The target is a YdhG-like domain-containing protein from Propionibacteriaceae: MAENKPQTVDEYVESVPAASREHFDELRRLARESLPAATEVLGYGILGYQVPGRKGRAYISGWRDHVAIYPIPGDDELAAELAPFQRGKGTLWFTLTEPLPAELIRRTLRALLG

The starting antibody Fv, with its heavy chain (HC) and light chain (LC) each numbered sequentially: VH: QVQLQESGPGLVKPSETLSLTCTVSGFSVSDYFLHWVRQAPGKGLEWLGVILADGYTTYNTPFTSRLTISVDTSKNQFSLKLSSVTAADTAVYYCARDLYEFIDHWGQGTLVTVSS VL: EIVLTQSPDFQSVTPKEKVTITCRASQSVNNNLHWYQQKPDQSPKLLIKHANELLSGIPSRFSGSGSGTDFTLTINSLEAEDAATYYCQQNKGTDMTFGQGTKLEIK

The predicted pose of the binder on its target:
């Protein structure tokens, strides 16, 4: 039972489970690289990215058994490549037992906010 | 057409569990972040919690120990359980759809009265 | 927790008047500030997202402005159907929060 809710980005990042630490840190690095104009914010109890002057956000999260990106981009070709990682229509789910598809993730983040 | 509809008992006794279901149409519960929000009579809106598209939940701090939000994708529904209720939990309860910062659709609302 | 404080709590208004409602956030929310209208005995309805973007189908007499901590909802020429309670909402912090509401009634 995780009862302590983070109040800042730093607190959220520190709260990411040890099991997903490596994957989450890589995901955050990809987000920072792909979205150099974005600001890190806290929303829904997880890490969000917002570009000043641009509407909307993308979110990343680390859990005990996966890391995730929200939402899924609307580009049809990119969405087809993302299908193996899709859970529902709003979540990209990445197992901790495989490497992150870094280039696909960069393209995804740029499509959401770049 | 996007619709959300709350259902459940309108009267709950103190110390018992308040249980509500939101049935949705026009979208899948697995496609969006989904909220419960309540409004005590004559009062403002109070956010209770959210279930993320992957099934994980975050609750408003005062409710962390009493609130469970869950989803049933086969029925296209999501639910709220609030344990150990008191008269202070009397309110209209809304389910709501999130569009990644704001709520774009609200349910009709259902009044739940906590009374002996 | 980010607290949203609206002003005024209540205003009695005449049709055709310009009405201004404010929302002040305890911390900057950038443009993550949204406005809802709740008519008597109805669910809230989203009017404005991201401080100043009117939703499709919302009359142009409604407008929003502001960024950071100070936000304004304006109704330029009030109509009778605009009698309602108005809420601002933010989702930057860990908890989504609403302002306490501003009730508009027709004189």
């Amino acid at each position: 039972m995780a009862e302590n809710k983070p109040q800042t980005v730093d607190e959220y990042v520190e709260s990411v489970p040890a099991a997903s630490r490596e994957h989450f840190d890589e995901l955050r690095r990809l987000a920072r690289e792909s979205l150099p104009a974005a600001t890190e914010v806290l929303g829904y109890g997880i890490l969000g990215y917002q570009v000043p002057g641009r509407k909307g956000r993308a979110y990343i999260s680390g859990w005990r058994d996966h890391v995730a990106i929200y939402p899924i981009p609307g580009d049809d070709e990119l969405a087809a490549e993302l299908a193996p990682f899709q859970r529902g229509k709003g979540t990209l789910w990445f197992t901790l037992t495989e490497p992150l598809p870094a280039e696909l993730i960069r393209r995804t983040l740029r499509a959401l906010l770049g | 057409q996007v619709q959300l509809q709350e259902s459940g008992p309108g009267l709950v006794k103190p110390s018992e569990t308040l249980s509500l279901t939101c049935t949705v149409s026009g979208f899948s519960v697995s496609d969006y972040f989904l909220h419960w929000v309540r409004q005590a009579p004559g009062k403002g809106l109070e956010w209770l919690g959210v279930i993320l598209a992957d099934g994980y939940t975050t609750y408003n701090t005062p409710f962390t120990s009493r609130l469970t939000i869950s989803v049933d994708t086969s029925k296209n529904q999501f639910s709220l359980k609030l344990s150990s209720v008191t008269a202070a939990d009397t309110a209209v309860y809304y389910c709501a759809r999130d569009l990644y910062e704001f709520i774009d659709h609200w349910g009709q609302g259902t009044l739940v009265t906590v009374s002996s | 927790e980010i607290v949203l404080t609206q002003s005024p709590d209540f205003q009695s208004v005449t049709p055709k008047e310009k009405v201004t409602i404010t929302c002040r956030a305890s911390q900057s929310v950038n443009n993550n500030l949204h406005w809802y209208q709740q008519k008597p005995d109805q669910s809230p309805k989203l009017l404005i997202k991201h401080a100043n973007e009117l939703l499709s189908g919302i009359p142009s007499r409604f407008s929003g402005s502001g960024s950071g901590t100070d936000f304004t909802l304006t109704i330029n020429s009030l109509e009778a159907e605009d009698a309602a309670t108005y809420y601002c909402q933010q989702n930057k912090g860990t908890d989504m929060t609403f302002g306490q509401g501003t009730k508009l009634e027709i004189k």

Every structure here is modeled, and every binding effect is a prediction rather than a measurement.

With HC D98M, the first candidate is predicted to grip the target far worse than the starting design, our initial incumbent. HC Asp98, in CDR-H3, hydrogen-bonds to target Tyr44 and rests against it. Methionine cannot replace that polar bond, which may be why no reliable binding pose emerges.

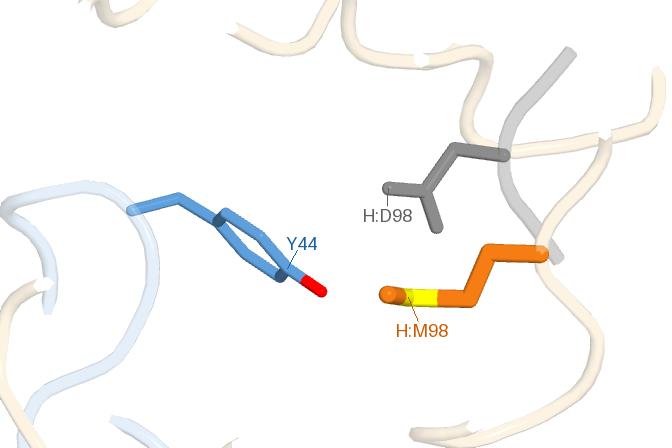
HC D98M beside target Tyr44, with the old side chain gray, the new one orange and the target blue. Only one of the repeated predictions is pictured each time, with dashes for its possible hydrogen bonds; some don't hold up in repeat predictions, and the text doesn't count them.

The complex bearing HC F33D is likely far looser than the incumbent's. HC Phe33, in CDR-H1, lies against target Tyr44 and Tyr70. A small, charged aspartate is presumably a poor partner for those rings, and the candidate cannot be placed with confidence.

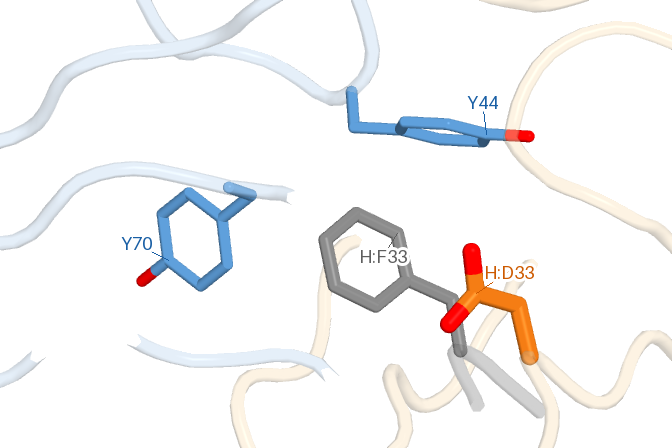
HC F33D with target Tyr44 and Tyr70.

The binder with LC N52D is a stronger predicted hit and becomes the incumbent. LC Asn52, in CDR-L2, has no steady target contact, whereas aspartate forms a salt bridge with target Lys55. The side chains are nearly the same shape, so the added charge probably explains the gain.

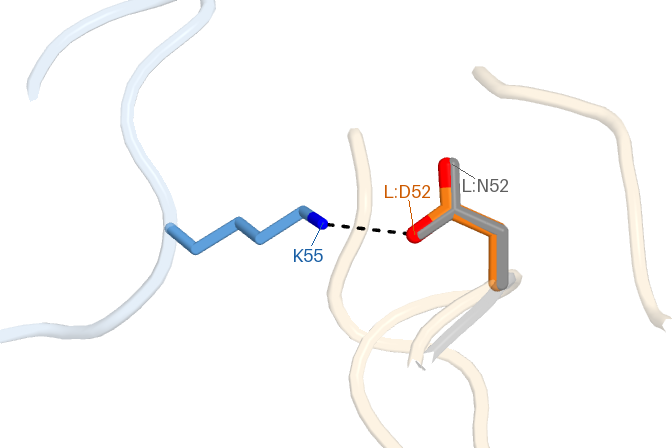
LC N52D with target Lys55.

As long as HC F33Y is included, the binder is expected to fall far short of the incumbent. Tyrosine keeps the contacts with target Tyr44 and Tyr70 and adds a hydrogen bond to the target's Gly90 backbone. However, HC Val50, HC Leu52 and LC Lys92 lose contacts with target Tyr44, Ile46 and Arg57, respectively. Accommodating the hydroxyl may shift the whole fit.

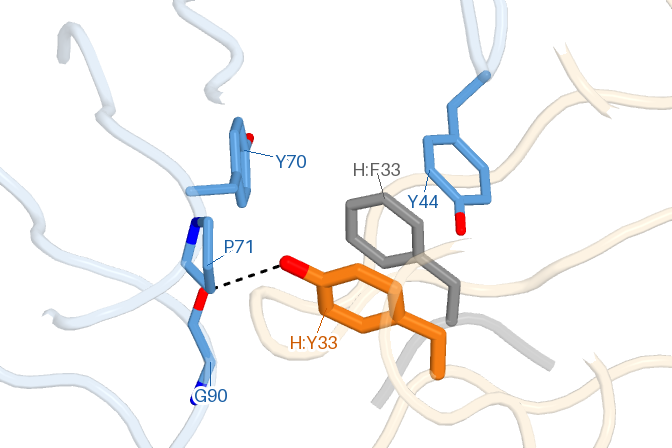
HC F33Y with target Tyr44, Tyr70, Pro71 and Gly90.

With HC D98M/LC G93A, the modeled grip is far worse. LC Gly93, in CDR-L3, only grazes target Leu42, and the candidate has no dependable pose. Removing HC Asp98 from target Tyr44 is already damaging alone, so we learn little about the alanine.

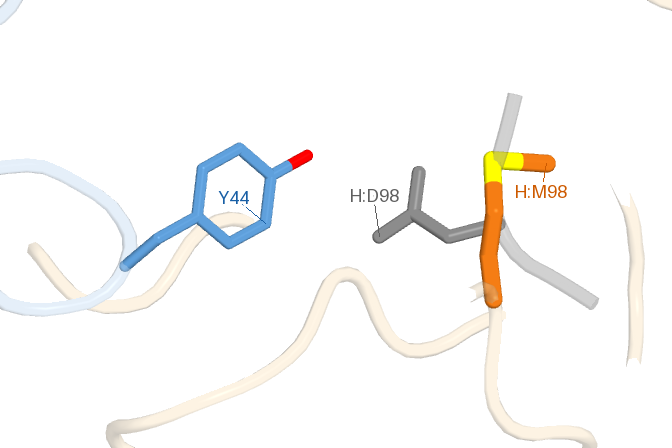
HC D98M with target Tyr44.

The complex bearing HC D31Y/E101R is likely much looser. In the incumbent, HC Asp31 in CDR-H1 touches target Gly88, while HC Glu101 in CDR-H3 lies against target Gly56 and Arg57 and bonds to the latter's backbone. An arginine there could repel Arg57, but with paired mutations and no trustworthy pose, the cause stays open.

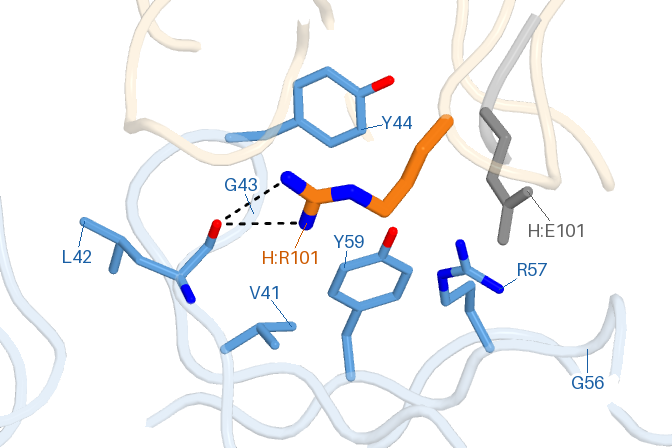
HC E101R with target residues including Tyr44, Gly56 and Arg57.

The binder with HC T57E/LC T94Y is a far weaker predicted hit. HC position 57, in CDR-H2, has no steady contact before or after. In CDR-L3, LC Thr94 touches target Leu42, and tyrosine also reaches target Lys5 and Gly45. Yet HC Leu52 leaves target Tyr44, and LC Lys92 loses its backbone bond to target Arg57. The bulky ring may displace the binder, though the glutamate could also be responsible.

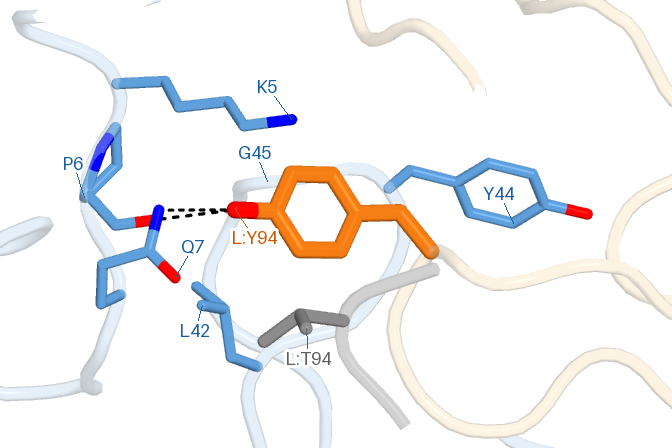
LC T94Y with target residues including Lys5, Leu42 and Gly45.

As long as it carries HC D98R, the binder is expected to underperform the incumbent badly. No convincing pose survives the replacement of the aspartate bonded to target Tyr44. Together with the methionine result, this suggests the site needs a short hydrogen-bond acceptor.

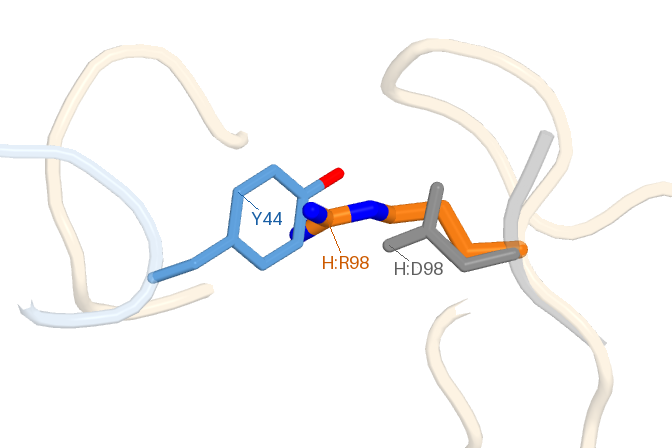
HC D98R with target Tyr44.

With HC A53P/LC N30D, the binder is predicted to grip better, and both mutations carry forward. In CDR-H2, HC Ala53 merely brushes target Thr91, while proline sits against target Trp63. In CDR-L1, LC Asp30 turns a glancing contact with target Gln50 into a hydrogen bond. Either gain could offset the costs: LC Asn91 and Lys92 lose contacts with target Arg57, LC Thr94 leaves target Leu42, and the positive charge of LC Lys92 now sits near that same arginine.

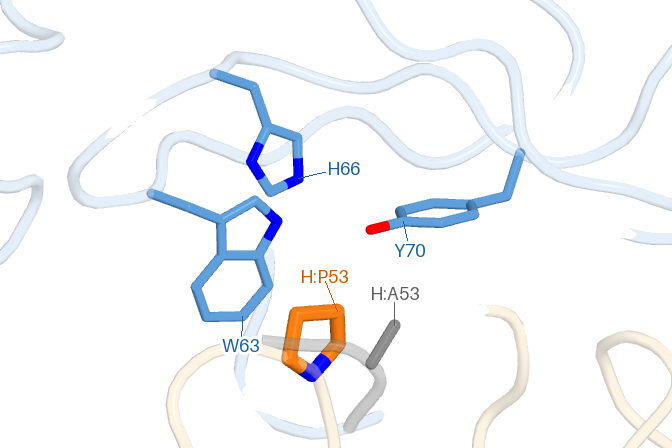
HC A53P with target Trp63, His66 and Tyr70.

The complex bearing HC T58S/LC M96W is likely tighter, making this candidate the incumbent. In CDR-H2, serine gives up the hydrogen bond from HC Thr58 to the target's Tyr44 backbone. In CDR-L3, where LC Met96 has no stable contact, tryptophan presses against that tyrosine. Elsewhere, HC Thr61 bonds to target Lys5 and LC Asn91 regains target Arg57, while some CDR-H1 contacts disappear. Extra aromatic packing is a plausible explanation, but neither mutation is tested alone.

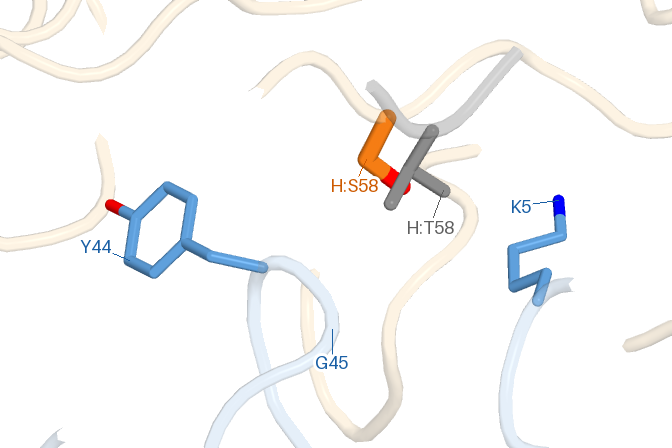
HC T58S with target Lys5, Tyr44 and Gly45.

The binder with HC Y56H/LC N91H is a weaker predicted hit. HC Tyr56, in CDR-H2, lies against target Gly45 and Trp63; histidine keeps Trp63 and trades Gly45 for Ile46. LC position 91, in CDR-L3, keeps its backbone bond to target Arg57. Nearby, LC Thr94 loses target Tyr44 and Gly45, which may outweigh new HC contacts elsewhere.

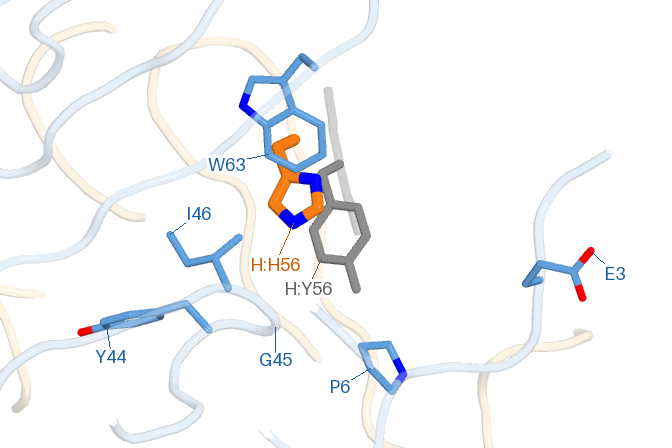
HC Y56H with target residues including Gly45, Ile46 and Trp63.

When HC Y56H/LC T94S is included, the binder is expected to track the incumbent closely, and neither mutation is kept. HC His56 still touches target Trp63 and now bonds to the target's Tyr44 backbone. LC Ser94 retains threonine's bond to the target's Gly45 backbone but not its packing against Tyr44. Since HC His56 is tolerated here, LC N91H is the likelier culprit in the previous candidate, unless the serine is compensating.

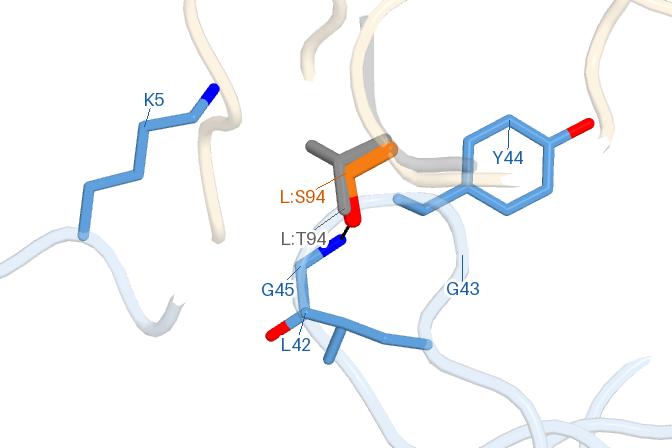
LC T94S with target residues including Tyr44 and Gly45.

With HC Y100D/E101R, both in CDR-H3, the computed grip is far worse. HC Asp100 loses tyrosine's contact with target Pro71. HC Arg101 bonds to the backbone of target Lys55 instead of Arg57 and brings a positive charge close to that arginine, which also loses its bonds to LC Asn91 and Lys92. Repulsion would fit both candidates containing HC E101R, though the missing ring may matter too.

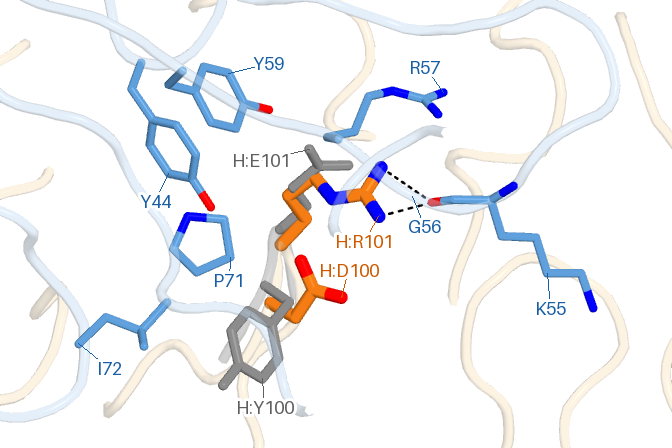
HC Y100D/E101R with target residues including Tyr44, Lys55, Arg57 and Pro71.

The complex bearing HC T57A/LC K92E is likely about as tight as the incumbent's, so the incumbent stays. HC Thr57 has only a faint contact with target Met1 to lose. In CDR-L3, LC Glu92 keeps the backbone bond to target Arg57 and adds a salt bridge to it. The contacts do not explain why this brings no net gain.

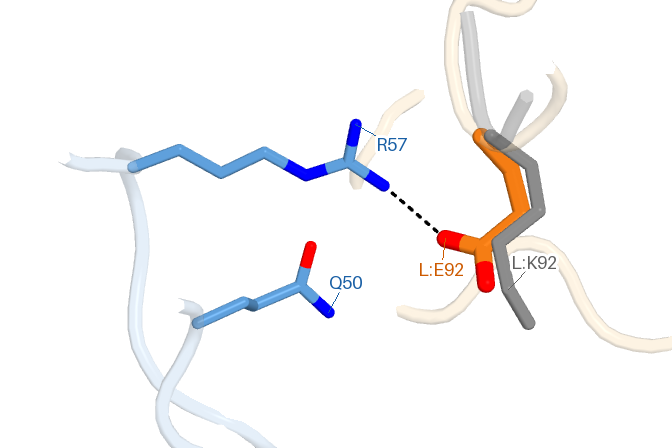
LC K92E with target Gln50 and Arg57.

The binder with HC D54Y is a comparable predicted hit and is not carried forward. HC Asp54, in CDR-H2, hydrogen-bonds to target Trp63, His66 and Tyr70. Tyrosine instead leans on target His66 and Trp93, so aromatic packing may roughly repay the lost bonds.

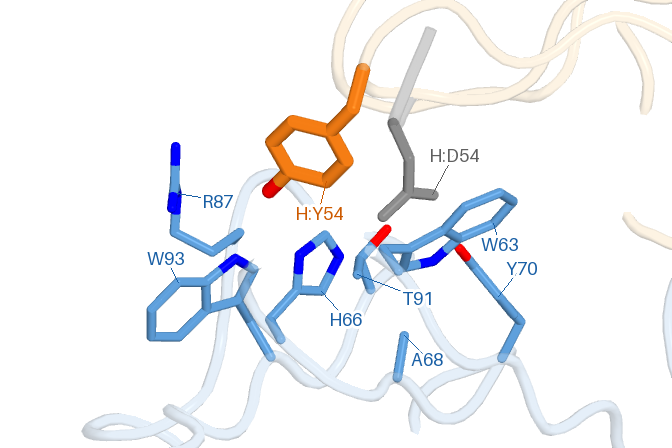
HC D54Y with target residues including Trp63, His66, Tyr70 and Trp93.

The best design overall combines HC A53P/T58S with LC N30D/N52D/M96W. It has a confidently modeled interface and is predicted to bind far better than the start: VH: QVQLQESGPGLVKPSETLSLTCTVSGFSVSDYFLHWVRQAPGKGLEWLGVILPDGYTSYNTPFTSRLTISVDTSKNQFSLKLSSVTAADTAVYYCARDLYEFIDHWGQGTLVTVSS VL: EIVLTQSPDFQSVTPKEKVTITCRASQSVDNNLHWYQQKPDQSPKLLIKHADELLSGIPSRFSGSGSGTDFTLTINSLEAEDAATYYCQQNKGTDWTFGQGTKLEIK

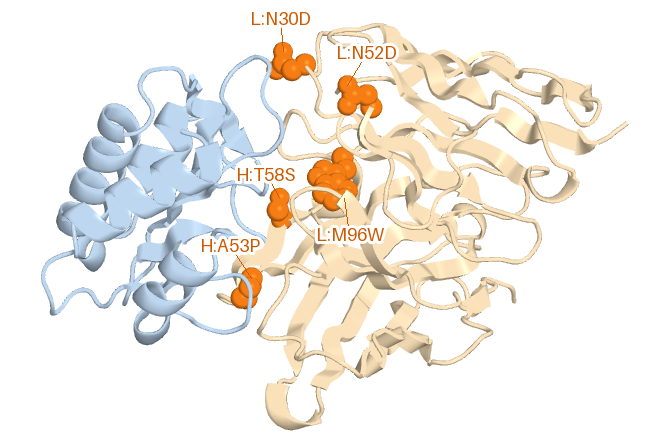
The final complex, with the target pale blue, the binder pale orange and the mutated side chains as orange spheres.

The predictions favor a binder that surrounds target Tyr44, with aspartate at HC 98 to hydrogen-bond it and phenylalanine at HC 33 to span it and target Tyr70. They also favor an acid at LC 52 facing target Lys55, and probably keeping HC Glu101 by target Arg57 and HC Tyr100 on target Pro71. Other gains come as pairs: LC Trp96 on target Tyr44 alongside a small HC Ser58, and HC Pro53 on target Trp63 alongside LC Asp30 bonding to target Gln50. HC 54 accepts either aspartate or tyrosine.

The models argue against long side chains at HC 98, a charge or even an added hydroxyl at HC 33 and, less certainly, arginine at HC 101 or rings at LC 91 and 94. Added contacts alone do not ensure better predicted binding, so weigh each against what it disturbs around target Tyr44 and Arg57.